# Mutating a nanobody against curlin

The target was curlin from Maritimibacter sp.

Target sequence: MRQRFAKKGWVRAVLVAGALVAAVPATAGGSFGVTVTAQNGAERRAISRFLRAYSTGTAAAEVIQKGERNAAGIVQSGRDNRAVVSQQGSGHTAAVTQVGRGNRLGVFQFGKGTAVDVTQTGRQGATLVFLGGW

Starting nanobody, numbered sequentially along the chain: DVQLVESGGGLVQPGGSLRLSCAASESISDLYSTAWYRQGPGEQRELVAVILPLNIKAYADSVKGRFTISRDNAKNMVYLLMSNLRPEDTAVYYCNRDGEDPWGQGTQVTVSS

Backbone model:
Amino acid sequence: MRQRFAKKGWVRAVLVAGALVAAVPATAGGSFGVTVTAQNGAERRAISRFLRAYSTGTAAAEVIQKGERNAAGIVQSGRDNRAVVSQQGSGHTAAVTQVGRGNRLGVFQFGKGTAVDVTQTGRQGATLVFLGGW
Amino acid sequence: DVQLVESGGGLVQPGGSLRLSCAASESISDLYSTAWYRQGPGEQRELVAVILPLNIKAYADSVKGRFTISRDNAKNMVYLLMSNLRPEDTAVYYCNRDGEDPWGQGTQVTVSS
Repeated sequence: MRQRFAKKGWVRAVLVAGALVAAVPATAGGSFGVTVTAQNGAERRAISRFLRAYSTGTAAAEVIQKGERNAAGIVQSGRDNRAVVSQQGSGHTAAVTQVGRGNRLGVFQFGKGTAVDVTQTGRQGATLVFLGGW
Repeated sequence: DVQLVESGGGLVQPGGSLRLSCAASESISDLYSTAWYRQGPGEQRELVAVILPLNIKAYADSVKGRFTISRDNAKNMVYLLMSNLRPEDTAVYYCNRDGEDPWGQGTQVTVSS
């Protein structure tokens, strides 16, 4: 399921739930996380290009879900922020908040049972968060 | 619906090297992650290495400095170069895109002293 919002605005809230299910005890496994934050304009442009290619659109907020029991929320305050949340697999949760102007954020979850709460503040920032679980 | 097939496993002495291959049934993109996992006898499957978009790589602590993951999009291949192998690296190795079911059959690596 893919949901997109193309409109610019000062405050947006996007709530996407695959299913409302009581938490299931996780089987013992592992997880990893990698966060990449742009340190200059060239890296910001690279992250922006990647997010545009991944989302294939111009929406300010996009949630891409494949699998079951995935849930995501995006709240944006300020102008020209862009967020992509991609949840592949099952049991992922993401809460994303962007405050400021011109920020880019990508959250990519795969495997099983990852959870993240990301707040991005500032101007012209770009960050990618990758989480994998098994 | 990309299918991934592992190959390149075998029997090797401690300190040896192997290169595992992960062949995709159709074109793969560097927009997605591909990871190698392993599962030893009676153990749970664990992550070994992952290659993420923008050529970002991450490794389990137990293999850092010994294993290298790489991707060749022109050949639809992801590789795991394993060096300085140890008996504890013995496992069935799996490659998987984005952690999704179904998993392949894997390729056995046996490091025997």

Every structure and outcome here reflects a computer's prediction of the interface, and none was measured in a lab.

## Variant 1

The binder received p.Tyr32Ser in CDR1, p.Leu52Val in CDR2 and p.Asp98Gly in CDR3. Its Tyr32 had touched target Tyr54, and Leu52 target Phe32, Val34, Phe110 and Phe130. Asp98 had met target Gln88 and shared a backbone hydrogen bond with Gly111.

With these mutations, the binder was predicted to hold the target more firmly, and it became the working design. Ser32 had no lasting contact, Val52 kept target Val34 and Phe130, and Gly98 bonded to the backbone of target Gly133. Binder Asp101 gained a salt bridge to target Lys112, and Trp103 reached target Trp134, though some packing elsewhere was lost. Glycine's flexibility may have let CDR3 settle differently.

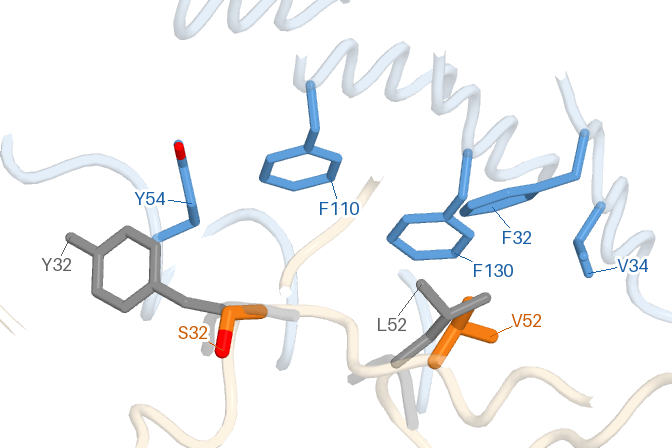
Mutations p.Leu52Val and p.Tyr32Ser, old side chains gray and new orange, with target Phe32, Val34, Tyr54, Phe110 and Phe130 in blue. Dashes in these pictures mark polar contacts in a single prediction; the text counts only contacts that most of the models share.

## Variant 2

Next came p.Ser33Trp, p.Pro53Val and p.Gly99Glu. Binder Ser33 had grazed target Phe110, Pro53 had rested on target Phe50 and Phe130, and Gly99 had skimmed target Gly111, Gly133 and Trp134.

After these mutations, the binder showed a large loss in predicted affinity. It could not be placed reliably on the target, leaving no contacts to explain why.

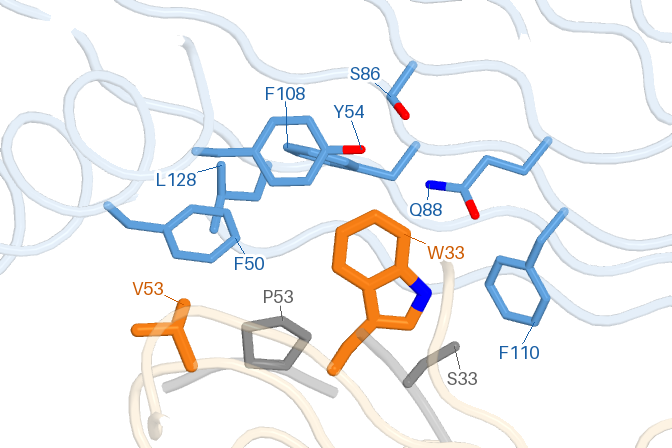
Mutations p.Ser33Trp and p.Pro53Val, with target residues including Phe50, Tyr54 and Phe110.

## Variant 3

The binder was altered by p.Pro53Ile and p.Glu100Ala. Pro53 had lain against target Phe50 and Phe130, while Glu100 in CDR3 had hydrogen-bonded to target Gln88 and touched Gly111.

Its modelled grip was thereby greatly loosened. No trustworthy arrangement of the complex emerged, so neither mutation could be singled out.

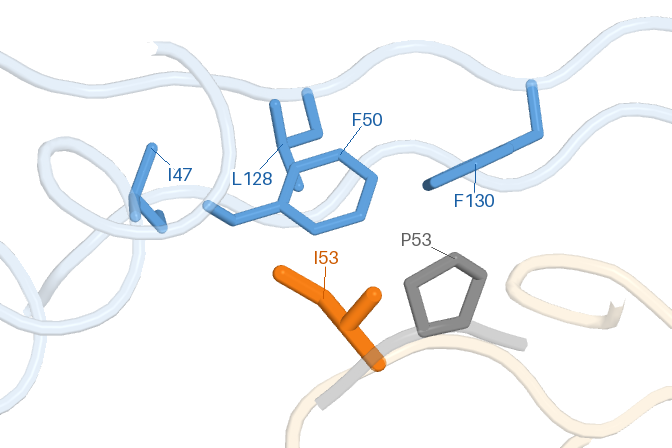
Mutation p.Pro53Ile beside target Ile47, Phe50, Leu128 and Phe130.

## Variant 4

This variant paired p.Leu54Ile in CDR2 with p.Asp101Glu in CDR3. Leu54 had contacted target Ile47, and Asp101 had paired with target Lys112.

For this variant, predicted binding deteriorated sharply, and the binder's placement was uncertain. Both swaps preserved chemical character, so side-chain branching or length may have mattered.

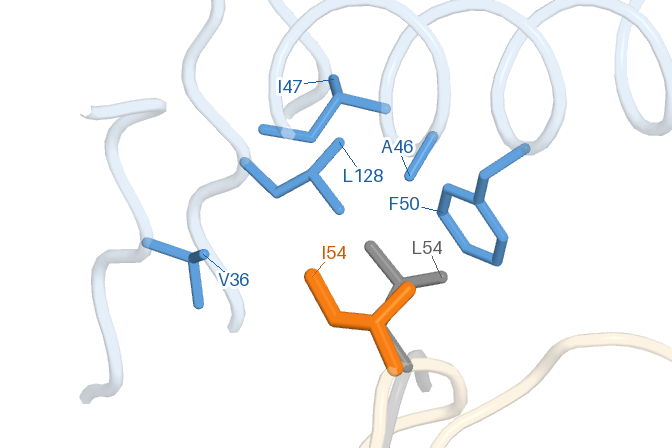
Mutation p.Leu54Ile among target Val36, Ala46, Ile47, Phe50 and Leu128.

## Variant 5

Mutation p.Leu31Glu put a charge in CDR1, where leucine had touched the target's helical residues Phe50 and Tyr54.

If it went ahead, the working design was expected to be roughly matched as a binder. Glu31 kept only target Tyr54, suggesting that this position's contact with Phe50 was dispensable. The working design retained leucine.

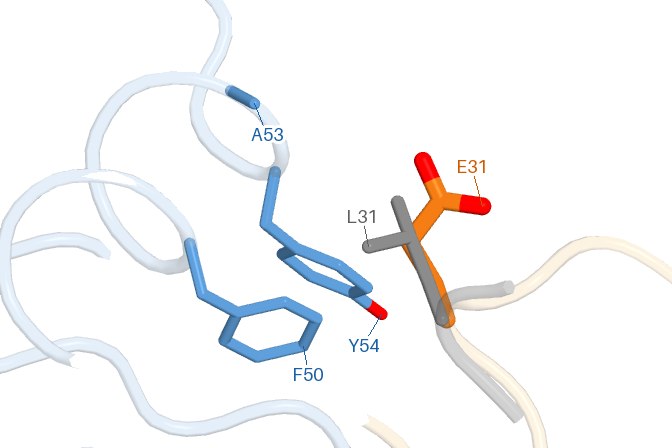
Mutation p.Leu31Glu facing target Phe50, Ala53 and Tyr54.

## Variant 6

Rings arrived with p.Ser33His, p.Gly98Trp and p.Glu100Tyr. Binder Ser33 had brushed target Phe110, Gly98 had bonded to target Gly133, and Glu100 had engaged target Gln88 and Gly111.

With these mutations, the modelled binder held the target far less firmly. His33 met target Phe110, and Tyr100 target Gln88, Gly89 and Gly111, but Trp98 found no stable partner. The salt bridge to target Lys112 and binder Arg45's hydrogen bond to target Trp134 also disappeared. Added bulk may have displaced CDR3.

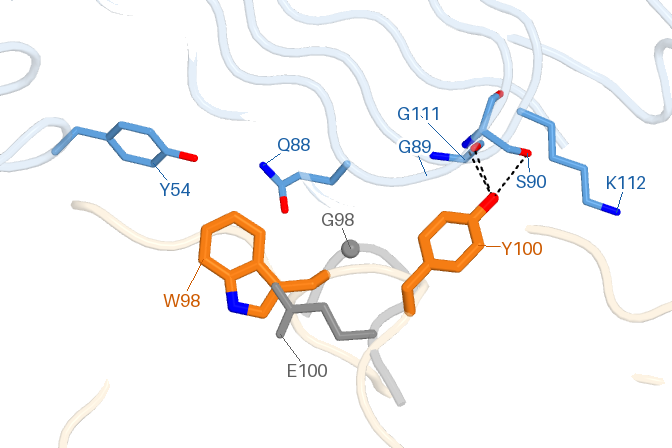
Mutations p.Gly98Trp and p.Glu100Tyr near target Gln88, Gly89, Gly111 and Lys112, with the old binder overlaid on the new pose.

## Variant 7

Mutation p.Ser33Pro changed only the CDR1 serine at the edge of target Phe110.

After this mutation, the binder showed a gain in predicted affinity and became the working design. Pro33 settled against target Phe110, as did binder Ser32 and Glu100. Proline plausibly offered the aromatic ring a compact nonpolar surface while stiffening the loop.

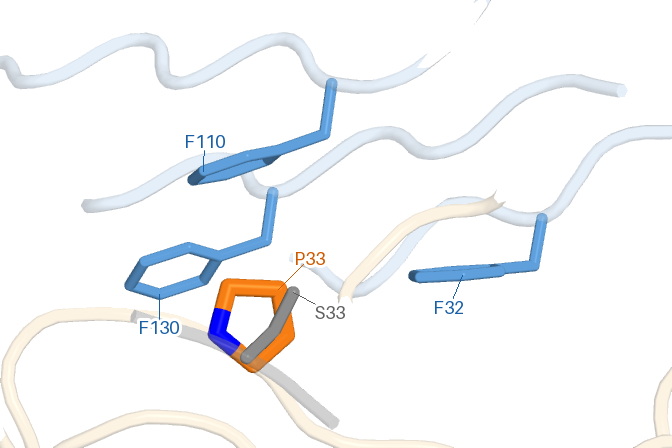
Mutation p.Ser33Pro with target Phe32, Phe110 and Phe130.

## Variant 8

The binder was altered by p.Leu31Tyr and p.Ile56Val. Leu31 had leaned on target Phe50 and Tyr54, and Ile56 in CDR2 on target Val36.

Its computed grip was thereby tightened, and both mutations were carried forward. Tyr31 added target Ala53 to leucine's contacts, while Val56 retained target Val36. A broad ring may have covered the helix better, although neither mutation was tested alone.

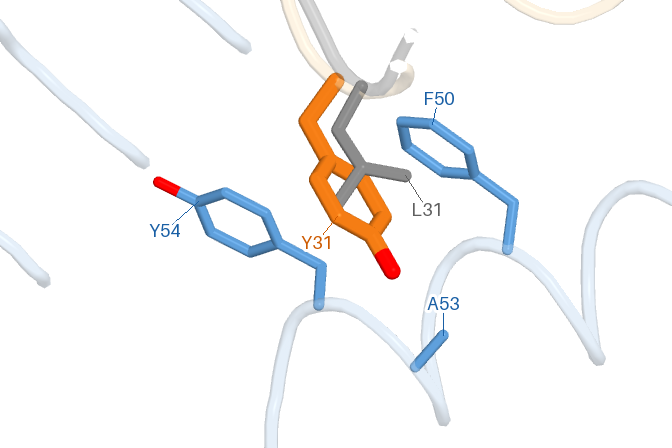
Mutation p.Leu31Tyr alongside target Phe50, Ala53 and Tyr54.

## Variant 9

This variant combined p.Ser32Trp, p.Pro53Phe and p.Gly99Leu. Binder Ser32 had touched target Phe110, Pro53 target Phe50 and Phe130, and Gly99, faintly, target Gly111, Gly133 and Trp134.

For this variant, predicted binding deteriorated greatly. The binder sat differently, with Trp32 on target Phe50, Ala53 and Tyr54, and Leu99 also on Tyr54. Phe53 added target Val36, Ile47 and Leu128. The larger side chains found partners, but apparently at the expense of the earlier fit.

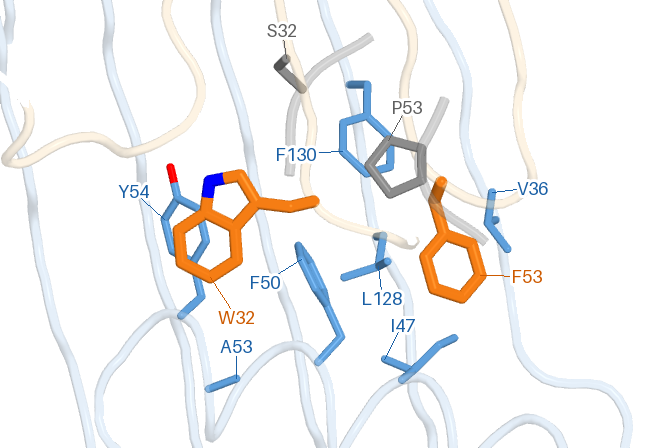
Mutations p.Pro53Phe and p.Ser32Trp, with target residues including Ile47, Phe50, Tyr54 and Phe130.

## Variant 10

Mutations p.Leu54Tyr and p.Arg97Leu came together. Leu54 had rested on target Ile47, while Arg97 in CDR3 had only glanced off target Phe32, Gln88 and Phe110.

If these went ahead, the working design was expected to remain the better binder. Tyr54 hydrogen-bonded to the backbone of target Ala46 and touched Ala46, Phe50 and Leu128, while Leu97 made no persistent contact. Losing the Ile47 contact or arginine's charge may have outweighed those gains.

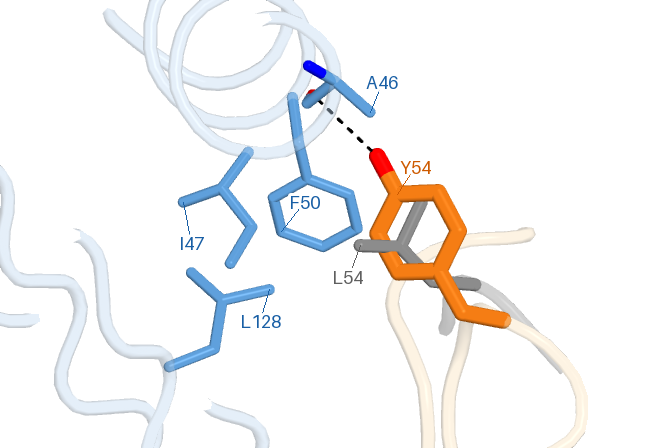
Mutation p.Leu54Tyr near target Ala46, Ile47, Phe50 and Leu128.

## Variant 11

Here p.Gly99Glu was tried alone, at the CDR3 position that had skimmed target Gly111, Gly133 and Trp134.

With this mutation, the binder was predicted to hold the target less firmly. Glu99 found no steady partner, and neighbouring Gly98 switched its backbone bond from target Gly133 to Gly111. Binder Glu100 gained target Ser90 and Lys112. A side chain here seemingly shifted the loop unfavorably.

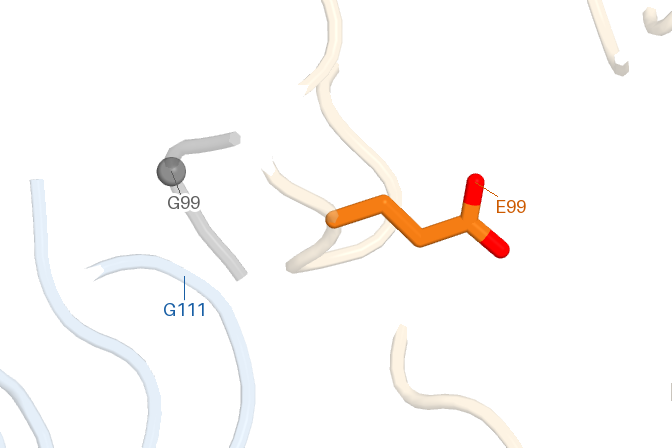
Mutation p.Gly99Glu near target Gly111, with the old binder overlaid on the new pose.

## Variant 12

Mutation p.Gly98Asp restored the starting residue where glycine had bonded to target Gly133.

After this reversal, the binder showed a large loss in computed affinity. Asp98 touched target Phe110, but the backbone bond vanished, and binder Ser32 lost its Phe110 contact. Glycine probably allowed a close backbone approach that a side chain prevented.

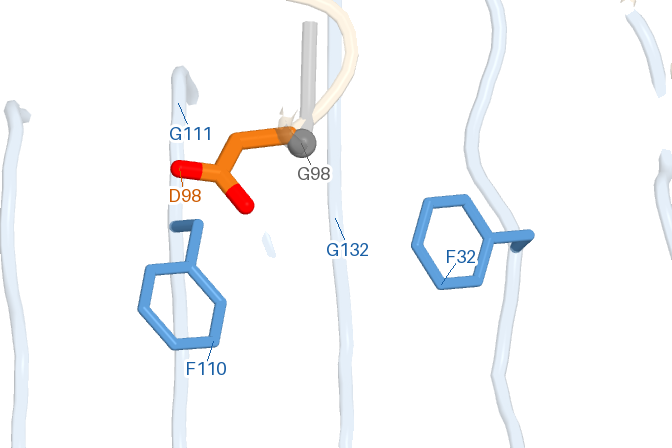
Mutation p.Gly98Asp among target Phe32, Phe110, Gly111 and Gly132.

## Variant 13

The binder was altered by p.Tyr31Phe, removing the hydroxyl from the ring covering target Phe50, Ala53 and Tyr54.

Its predicted grip stayed about as it was. Phe31 kept the same partners, suggesting that the hydroxyl contributed little. Tyrosine remained in the working design.

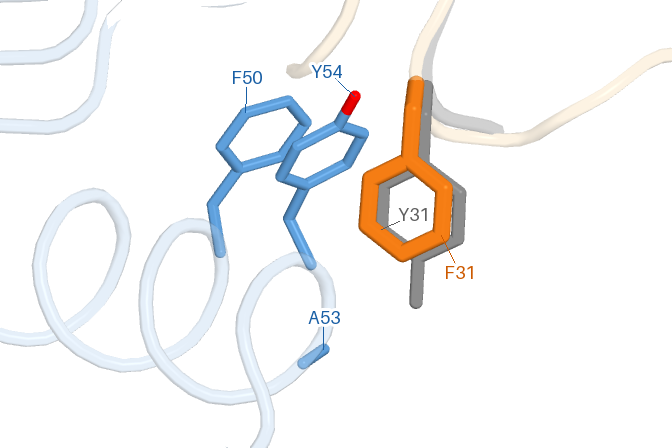
Mutation p.Tyr31Phe against target Phe50, Ala53 and Tyr54.

## Variant 14

Mutation p.Asp30Asn neutralized a CDR1 residue that had scarcely reached target Phe50.

For this variant, predicted binding persisted essentially unchanged. Asn30 was equally peripheral, so the charge probably mattered little. The mutation was not kept.

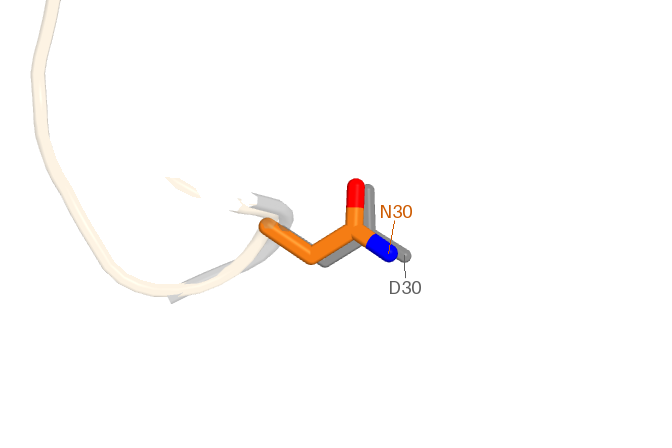
Mutation p.Asp30Asn, with no target residue close enough to draw.

## Variant 15

This variant carried p.Asp30Trp, p.Pro33Tyr and p.Gly98Ala. Binder Asp30 had grazed target Phe50, Pro33 by now touched target Phe32 and Phe110, and Gly98 had bonded to target Gly133.

If these went ahead, the working design was expected to be the far better binder. Trp30 reached target Phe50 and Ala53, and Tyr33 added target Gly132, but binder Leu54 lost target Ile47. Ala98 touched target Phe110 and bonded to Gly111 instead. Losing the Gly133 bond may again have contributed, though the mutations' effects could not be separated.

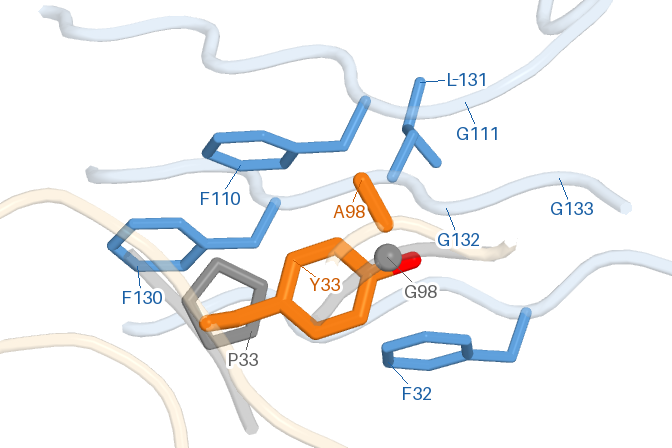
Mutations p.Pro33Tyr and p.Gly98Ala, with target residues including Phe32, Phe110, Gly111 and Gly133.

## Variant 16

Mutation p.Val52Leu restored the starting CDR2 residue where valine had contacted the target's strand residues Val34 and Phe130.

With leucine, the modelled binder held the target less firmly. Leu52 had the same partners, so the contacts did not explain the loss.

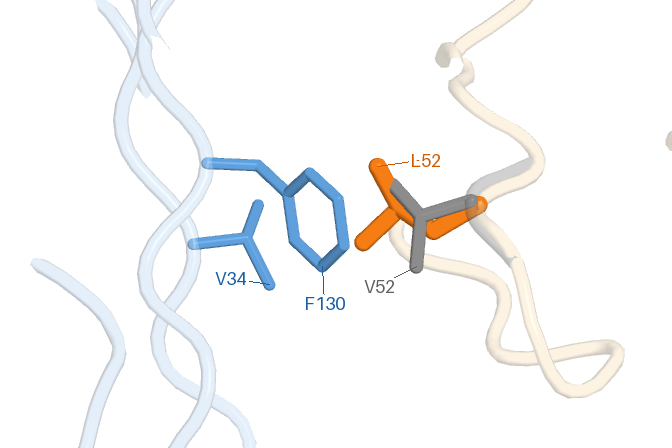
Mutation p.Val52Leu beside target Val34 and Phe130, with the old binder overlaid on the new pose.

## What this target wants from a binder

Variant 8 was the best overall, predicted to bind far better than the starting nanobody. It carried p.Leu31Tyr, p.Tyr32Ser, p.Ser33Pro, p.Leu52Val, p.Ile56Val and p.Asp98Gly.

Final sequence: DVQLVESGGGLVQPGGSLRLSCAASESISDYSPTAWYRQGPGEQRELVAVIVPLNVKAYADSVKGRFTISRDNAKNMVYLLMSNLRPEDTAVYYCNRGGEDPWGQGTQVTVSS

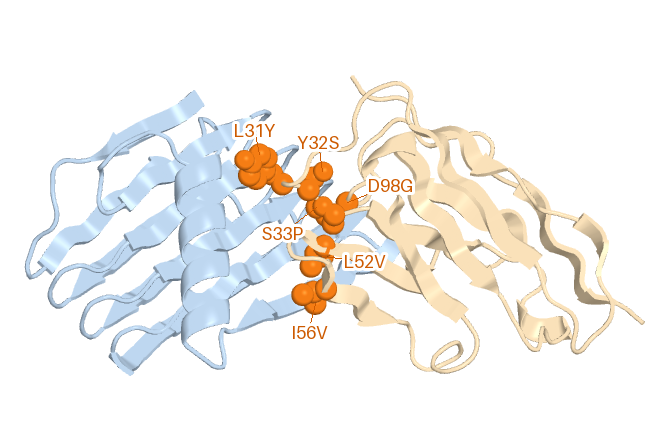
The final complex, with the target pale blue, the binder pale orange and the mutated side chains as orange spheres.

The predictions favored compact nonpolar side chains against the target's hydrophobic strands: binder Pro33 on target Phe32 and Phe110, and Val52 on target Val34 and Phe130. Val56 covered target Val36, though its own contribution was unresolved. Against the target's helix, tyrosine and phenylalanine served about equally at binder position 31. Binder Pro53 and Leu54 seemed worth keeping, although they were only ever replaced alongside other mutations.

In CDR3, the predictions favored glycine at 98 and 99, with Gly98's backbone bonded to target Gly133, and the best design paired Asp101 with target Lys112. The binder's unchanged framework completed the interface: Tyr37, Arg45 and Trp103 met target Trp134, Leu47 and Val50 met target Phe32, and Gln44 bonded to target Ala28.

The predictions argued against replacing either CDR3 glycine, returning to leucine at 52, or adding several bulky residues at once, even when those made new contacts.